Side-chain swaps in an antibody Fv directed at a Eubacteriales protein

The target is a Eubacteriales protein annotated as 5-carboxymethyl-2-oxo-hex-3-ene-1,7-dioate decarboxylase, possibly a single domain of it. The site covered by the binder, an antibody Fv, is mostly helical.

Target sequence: MKEESFEISMLIKEIYSDTMAVVSKSLKGSGLTNQQIMVIKLIAHNKKVNISQLCNEMSLAKGTVSGIVSRMEKAGYVKKIKDEHDNRNTYVTFSDKGIEFAKEFRKEINSSFDKVFENFTYDEIKEIKNSLIKLRDGIKETK

Starting Fv: VH: EVTLKESGPALVKPTQTLTLTCTFSGFSFSSSFAAVGWIRQPPGKALEWLANILSVGITDYNPSLKNRLTISKDTSKNQVVLTMTNMDPVDTATYYCARIEKGAIAVWGQGTMVTVSS VL: DIQMTQSPSSLSASVGDRVTITCLASEDINNELAWYQQKPGKAPKLLIYAASNLESGVPSRFSGSGSGTDYTLTISSLQPEDFATYYCQQGDFFPYTFGGGTKVEIK

Numbering is sequential along each chain rather than by an antibody scheme. Binder residues are labelled heavy or light, and all others belong to the target. The structures and effects described here are computed predictions, and none has been checked by experiment.

At the start, the heavy chain lies against target K28 to G31 and the helix running from K97 to E108. The light chain covers Q36, T64 and the basic R71 and K74, and reaches a largely hydrophobic patch around L32, M72 and Y77. Each mutant is made from, and compared with, the best design so far, called the reference.

The first mutant combines heavy E101P with light F93D, and predicted affinity falls sharply. In the reference, heavy E101 rests against K28, while light F93 sits among L32, Q36, R71, M72, A75 and Y77. The mutant has no reliable modelled placement. Burying a carboxylate in place of a phenyl ring is probably costly, but the proline could also distort CDR-H3.

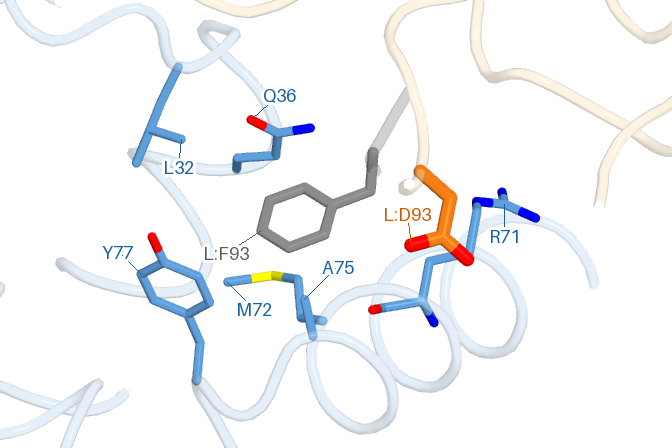
Light F93D overlaid on the reference pose near L32, R71, M72 and Y77, with the old side chain gray, the new one orange and target residues blue. Only one of the repeated predictions is pictured each time, with dashes for its possible hydrogen bonds; the description keeps to bonds found in a majority of the models.

With heavy A35K and heavy V56I, computed binding goes down steeply. Heavy A35 in CDR-H1 forms a main-chain hydrogen bond with G29, and heavy V56 in CDR-H2 touches E104. The new contacts are too uncertain to describe. Lysine may be too long for such a close approach between backbones, although neither swap is isolated.

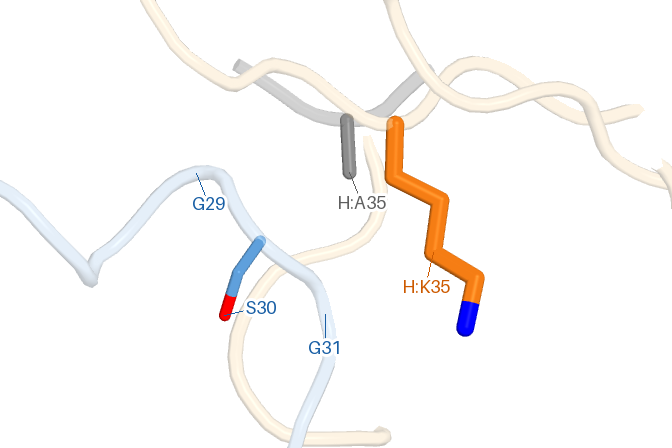
Heavy A35K beside target G29, S30 and G31.

Pairing heavy V56F with heavy D60F is predicted to diminish binding greatly. Heavy D60 forms a salt bridge with K97 and a hydrogen bond with Y77, neither of which a phenylalanine side chain can supply. That loss is a plausible cause, but without a dependable complex it cannot be separated from the added bulk beside E104.

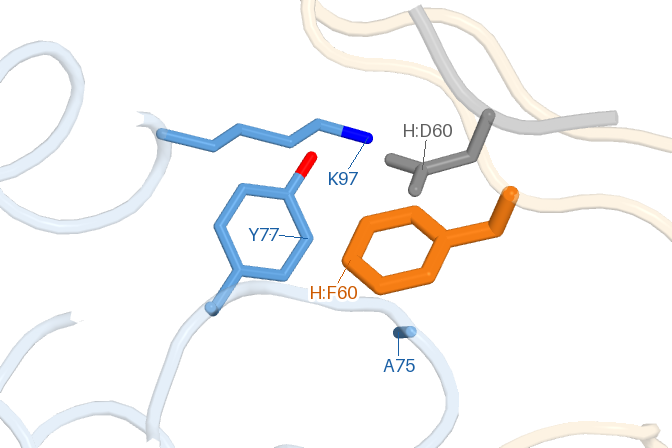
Heavy D60F with target A75, Y77 and K97.

Heavy I100P, in CDR-H3, is predicted to boost binding and becomes the reference. The isoleucine only grazes K28, G29 and G31, and the proline is similarly marginal at G29 and G31. Elsewhere, heavy F33 gains packing against L27 and E104. Proline restricts the backbone, so it may help indirectly by settling the loop and its neighbours.

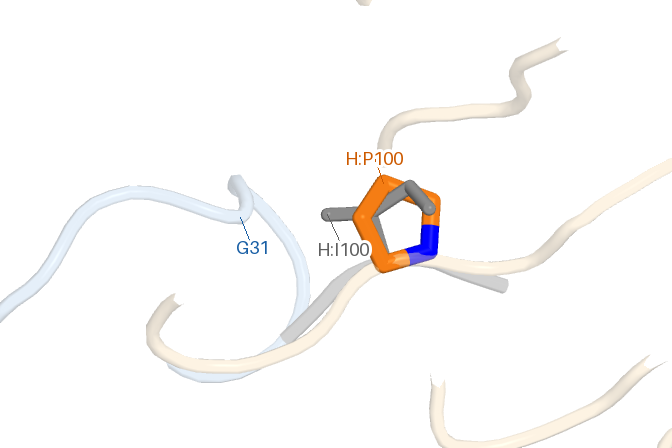
Heavy I100P next to target G31.

For heavy F33K with heavy D60Y, predicted affinity is far lower. The ring of heavy F33 ordinarily lies against L27, S30, F101, E104 and E108, and the mutant yields no trustworthy arrangement. Lysine gives up that broad aromatic surface and tyrosine removes the charge paired with K97, so either or both may be responsible.

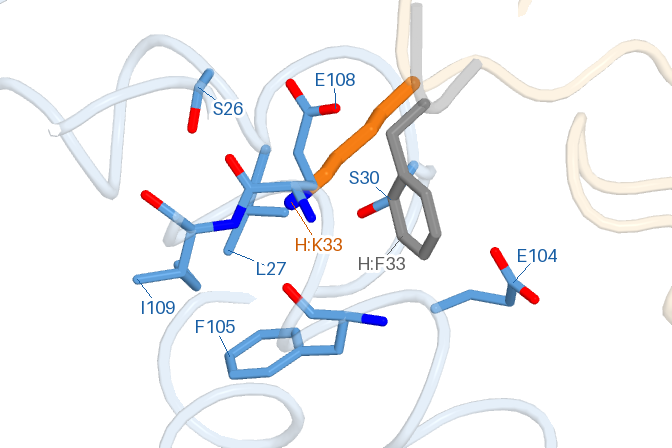
Heavy F33K overlaid on the reference pose near target L27, S30, E104, F105 and E108.

After light D92Q, in CDR-L3, computed binding goes down. The aspartate has a salt bridge to R71 and a backbone hydrogen bond to Q36, whereas glutamine bonds to Q35. The heavy G103 bond to G31 also disappears, as do the contacts of light D28 and light N30 with T64. A neutral hydrogen bond and some new packing elsewhere apparently cannot replace the charge pair.

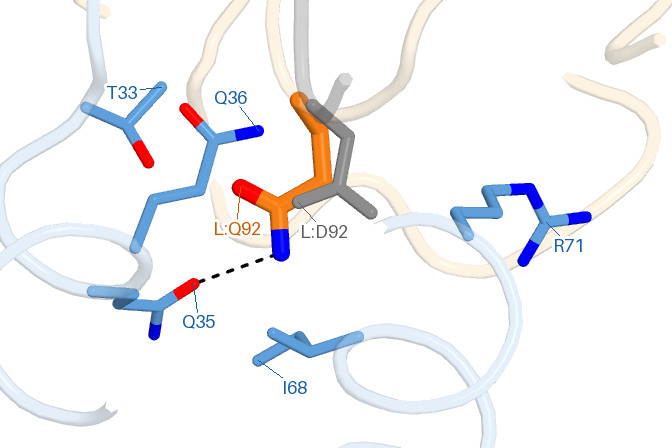
Light D92Q among target T33, Q35, Q36, I68 and R71.

Light E32S leaves predicted affinity essentially unchanged and is not retained. This CDR-L1 glutamate leans on T33, which the shorter serine hardly reaches. The contact seems to contribute little in this reference.

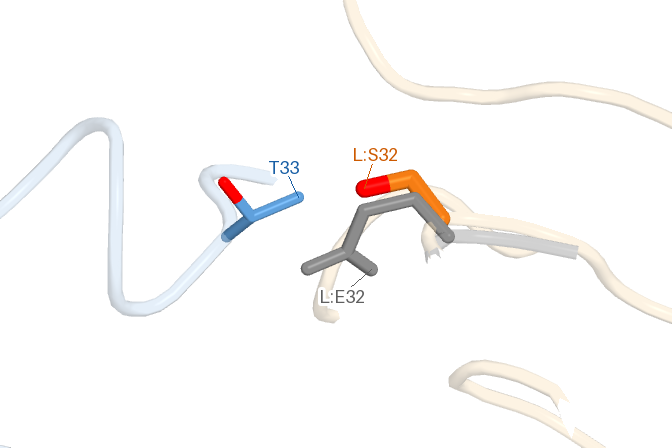
Light E32S beside target T33.

When heavy I58D accompanies heavy P100L, predicted affinity falls a long way. Heavy I58 lies across K97, E100 and F101, while heavy P100 skims G29 and G31. The mutant cannot be positioned with confidence. Aspartate would remove nonpolar packing and bring negative charge near E100, and leucine would undo any benefit of the proline.

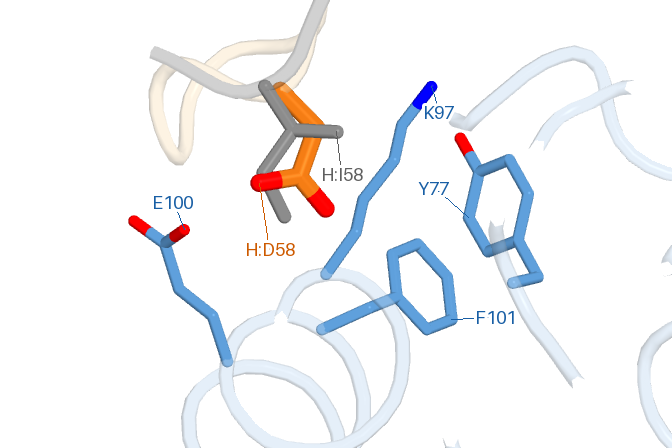
Heavy I58D overlaid on the reference pose near target Y77, K97, E100 and F101.

The swap light F93W is predicted to diminish binding. Tryptophan keeps Q36, R71, M72 and Y77 and adds a hydrogen bond to the R71 backbone, but loses L32 and A75. The heavy G103 bond to G31 is lost too. The larger ring probably fits the patch less well and shifts the neighbouring loops.

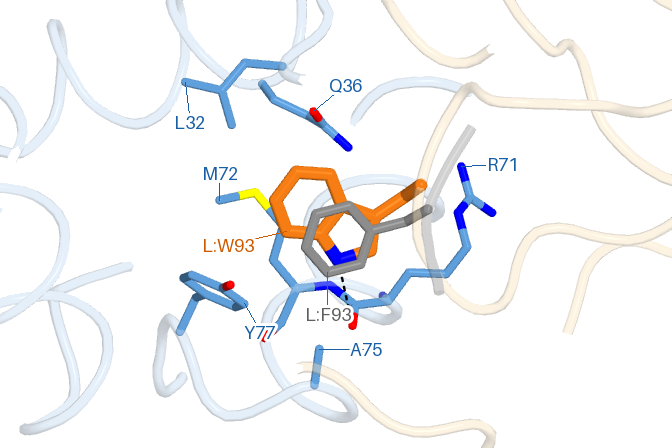
Light F93W among target L32, Q36, R71, M72, A75 and Y77.

With heavy V56F and light F94Y, computed binding goes up, and both swaps enter the reference. Heavy F56 keeps the valine's contact with E104 and also reaches F101, plausibly adding aromatic packing. Light 94 stays peripheral, brushing A75 and Y77 as phenylalanine and S30 and R71 as tyrosine. Neither swap can take sole credit, but the result suggests that heavy D60F was the main liability in the earlier pairing.

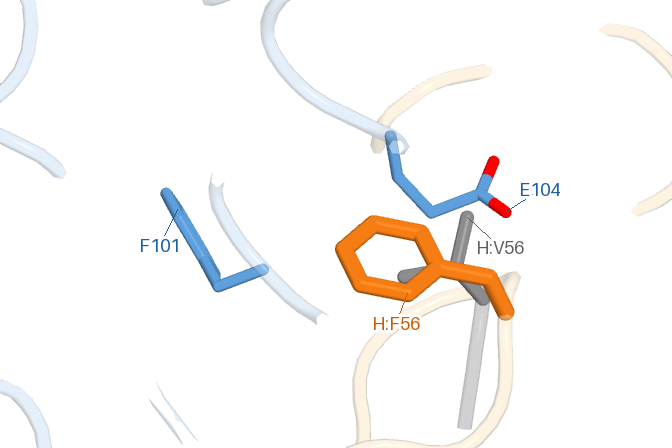
Heavy V56F with target F101 and E104.

On combining heavy K102N with light P95T, predicted affinity rises, and both are carried forward. Heavy 102 only skirts G31, L32 and T33 before and after, and light 95 has no persistent target contact, so their own contacts do not explain the gain. The surrounding loops appear to readjust. Heavy F33 gains a main-chain bond with S30, light E32 bonds to T33 and light N30 meets Q35, while light D92 loses its bond to Q36 and light F93 its packing against R71.

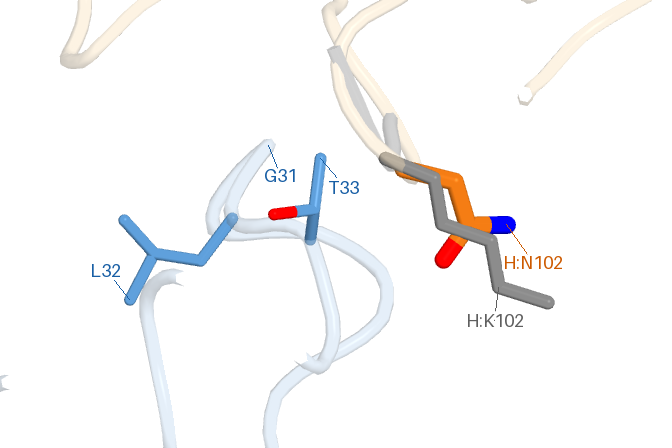
Heavy K102N beside target G31, L32 and T33.

Heavy I58F together with light Y94F gives lower predicted affinity. In the current reference, light Y94 lies against S30, L32, Y77 and F101 and hydrogen bonds to the S30 backbone. Phenylalanine lacks the hydroxyl and loses both the bond and the packing with S30. Heavy F58 keeps K97, E100 and F101 but gives up the isoleucine's contact with Y77. Either loss could account for the decline.

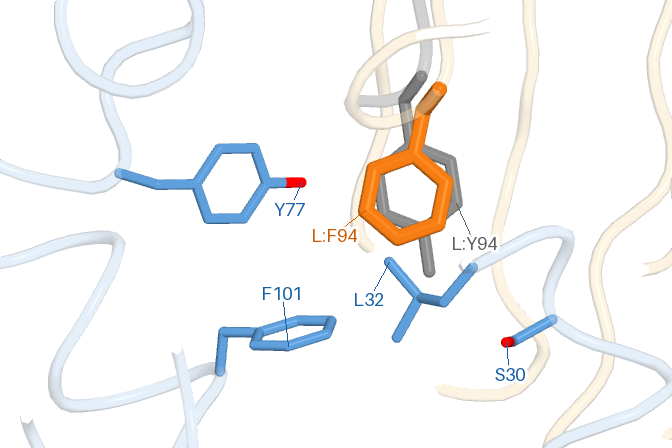
Light Y94F among target S30, L32, Y77 and F101.

With heavy N102Q, computed binding holds about steady, and the reference keeps asparagine. Both amides make only glancing contact with G31, L32 and T33, and glutamine's extra reach toward K28 seems to add nothing.

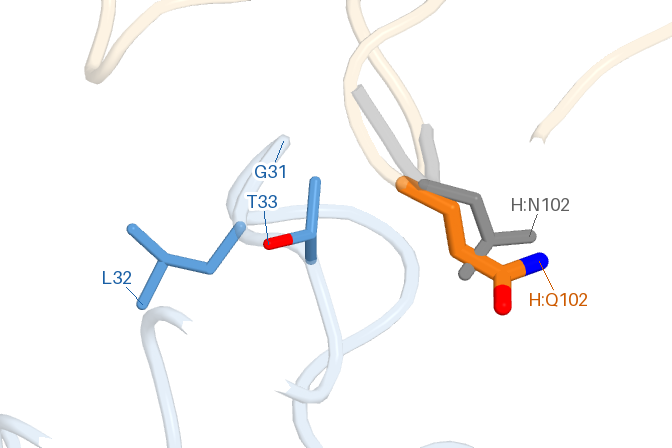
Heavy N102Q near target G31, L32 and T33.

For heavy F56I with light D92F, predicted affinity falls. Heavy I56 retains E104 but no longer reaches F101. Light F92 spreads over Q36, I68, R71 and M72 at the cost of the R71 salt bridge. The wider packing appears not to offset these losses, though the share due to each swap is unknown.

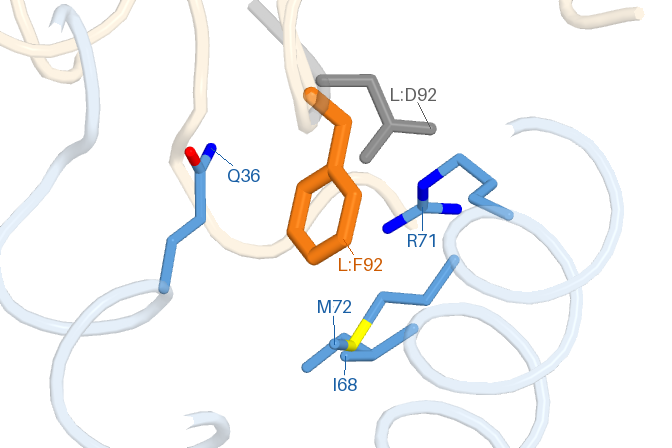
Light D92F among target Q36, I68, R71 and M72.

The best design overall carries heavy V56F, I100P and K102N with light F94Y and P95T. Its predicted affinity is much higher than that of the starting Fv, and its interface is modelled with confidence.

Final Fv: VH: EVTLKESGPALVKPTQTLTLTCTFSGFSFSSSFAAVGWIRQPPGKALEWLANILSFGITDYNPSLKNRLTISKDTSKNQVVLTMTNMDPVDTATYYCARPENGAIAVWGQGTMVTVSS VL: DIQMTQSPSSLSASVGDRVTITCLASEDINNELAWYQQKPGKAPKLLIYAASNLESGVPSRFSGSGSGTDYTLTISSLQPEDFATYYCQQGDFYTYTFGGGTKVEIK

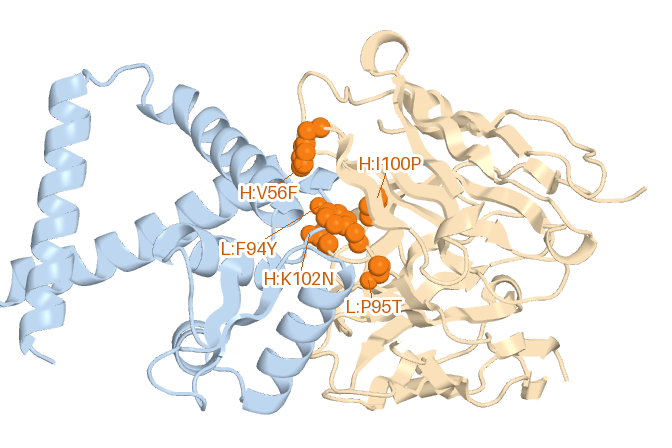
The whole final complex, with the target pale blue, the binder pale orange and side chains that differ from the start as orange spheres.

Against this target, the predictions favor hydrophobic packing around L32, Y77 and F101, flanked by charge pairs. That means aromatic rings at heavy 33 and heavy 56, isoleucine at heavy 58, phenylalanine at light 93, and a light 94 tyrosine able to bond to the S30 backbone. Aspartates at heavy 60 and light 92 match K97 and R71. Along G29 to G31, where the backbones meet, a small residue at heavy 35 and proline at heavy 100 are preferred. Of these preferences, only those at heavy 100, light 92 and light 93 rest on single swaps, and the others are inferred from pairs. The predictions argue against putting charge into the hydrophobic positions, removing either aspartate, or enlarging light F93 to tryptophan.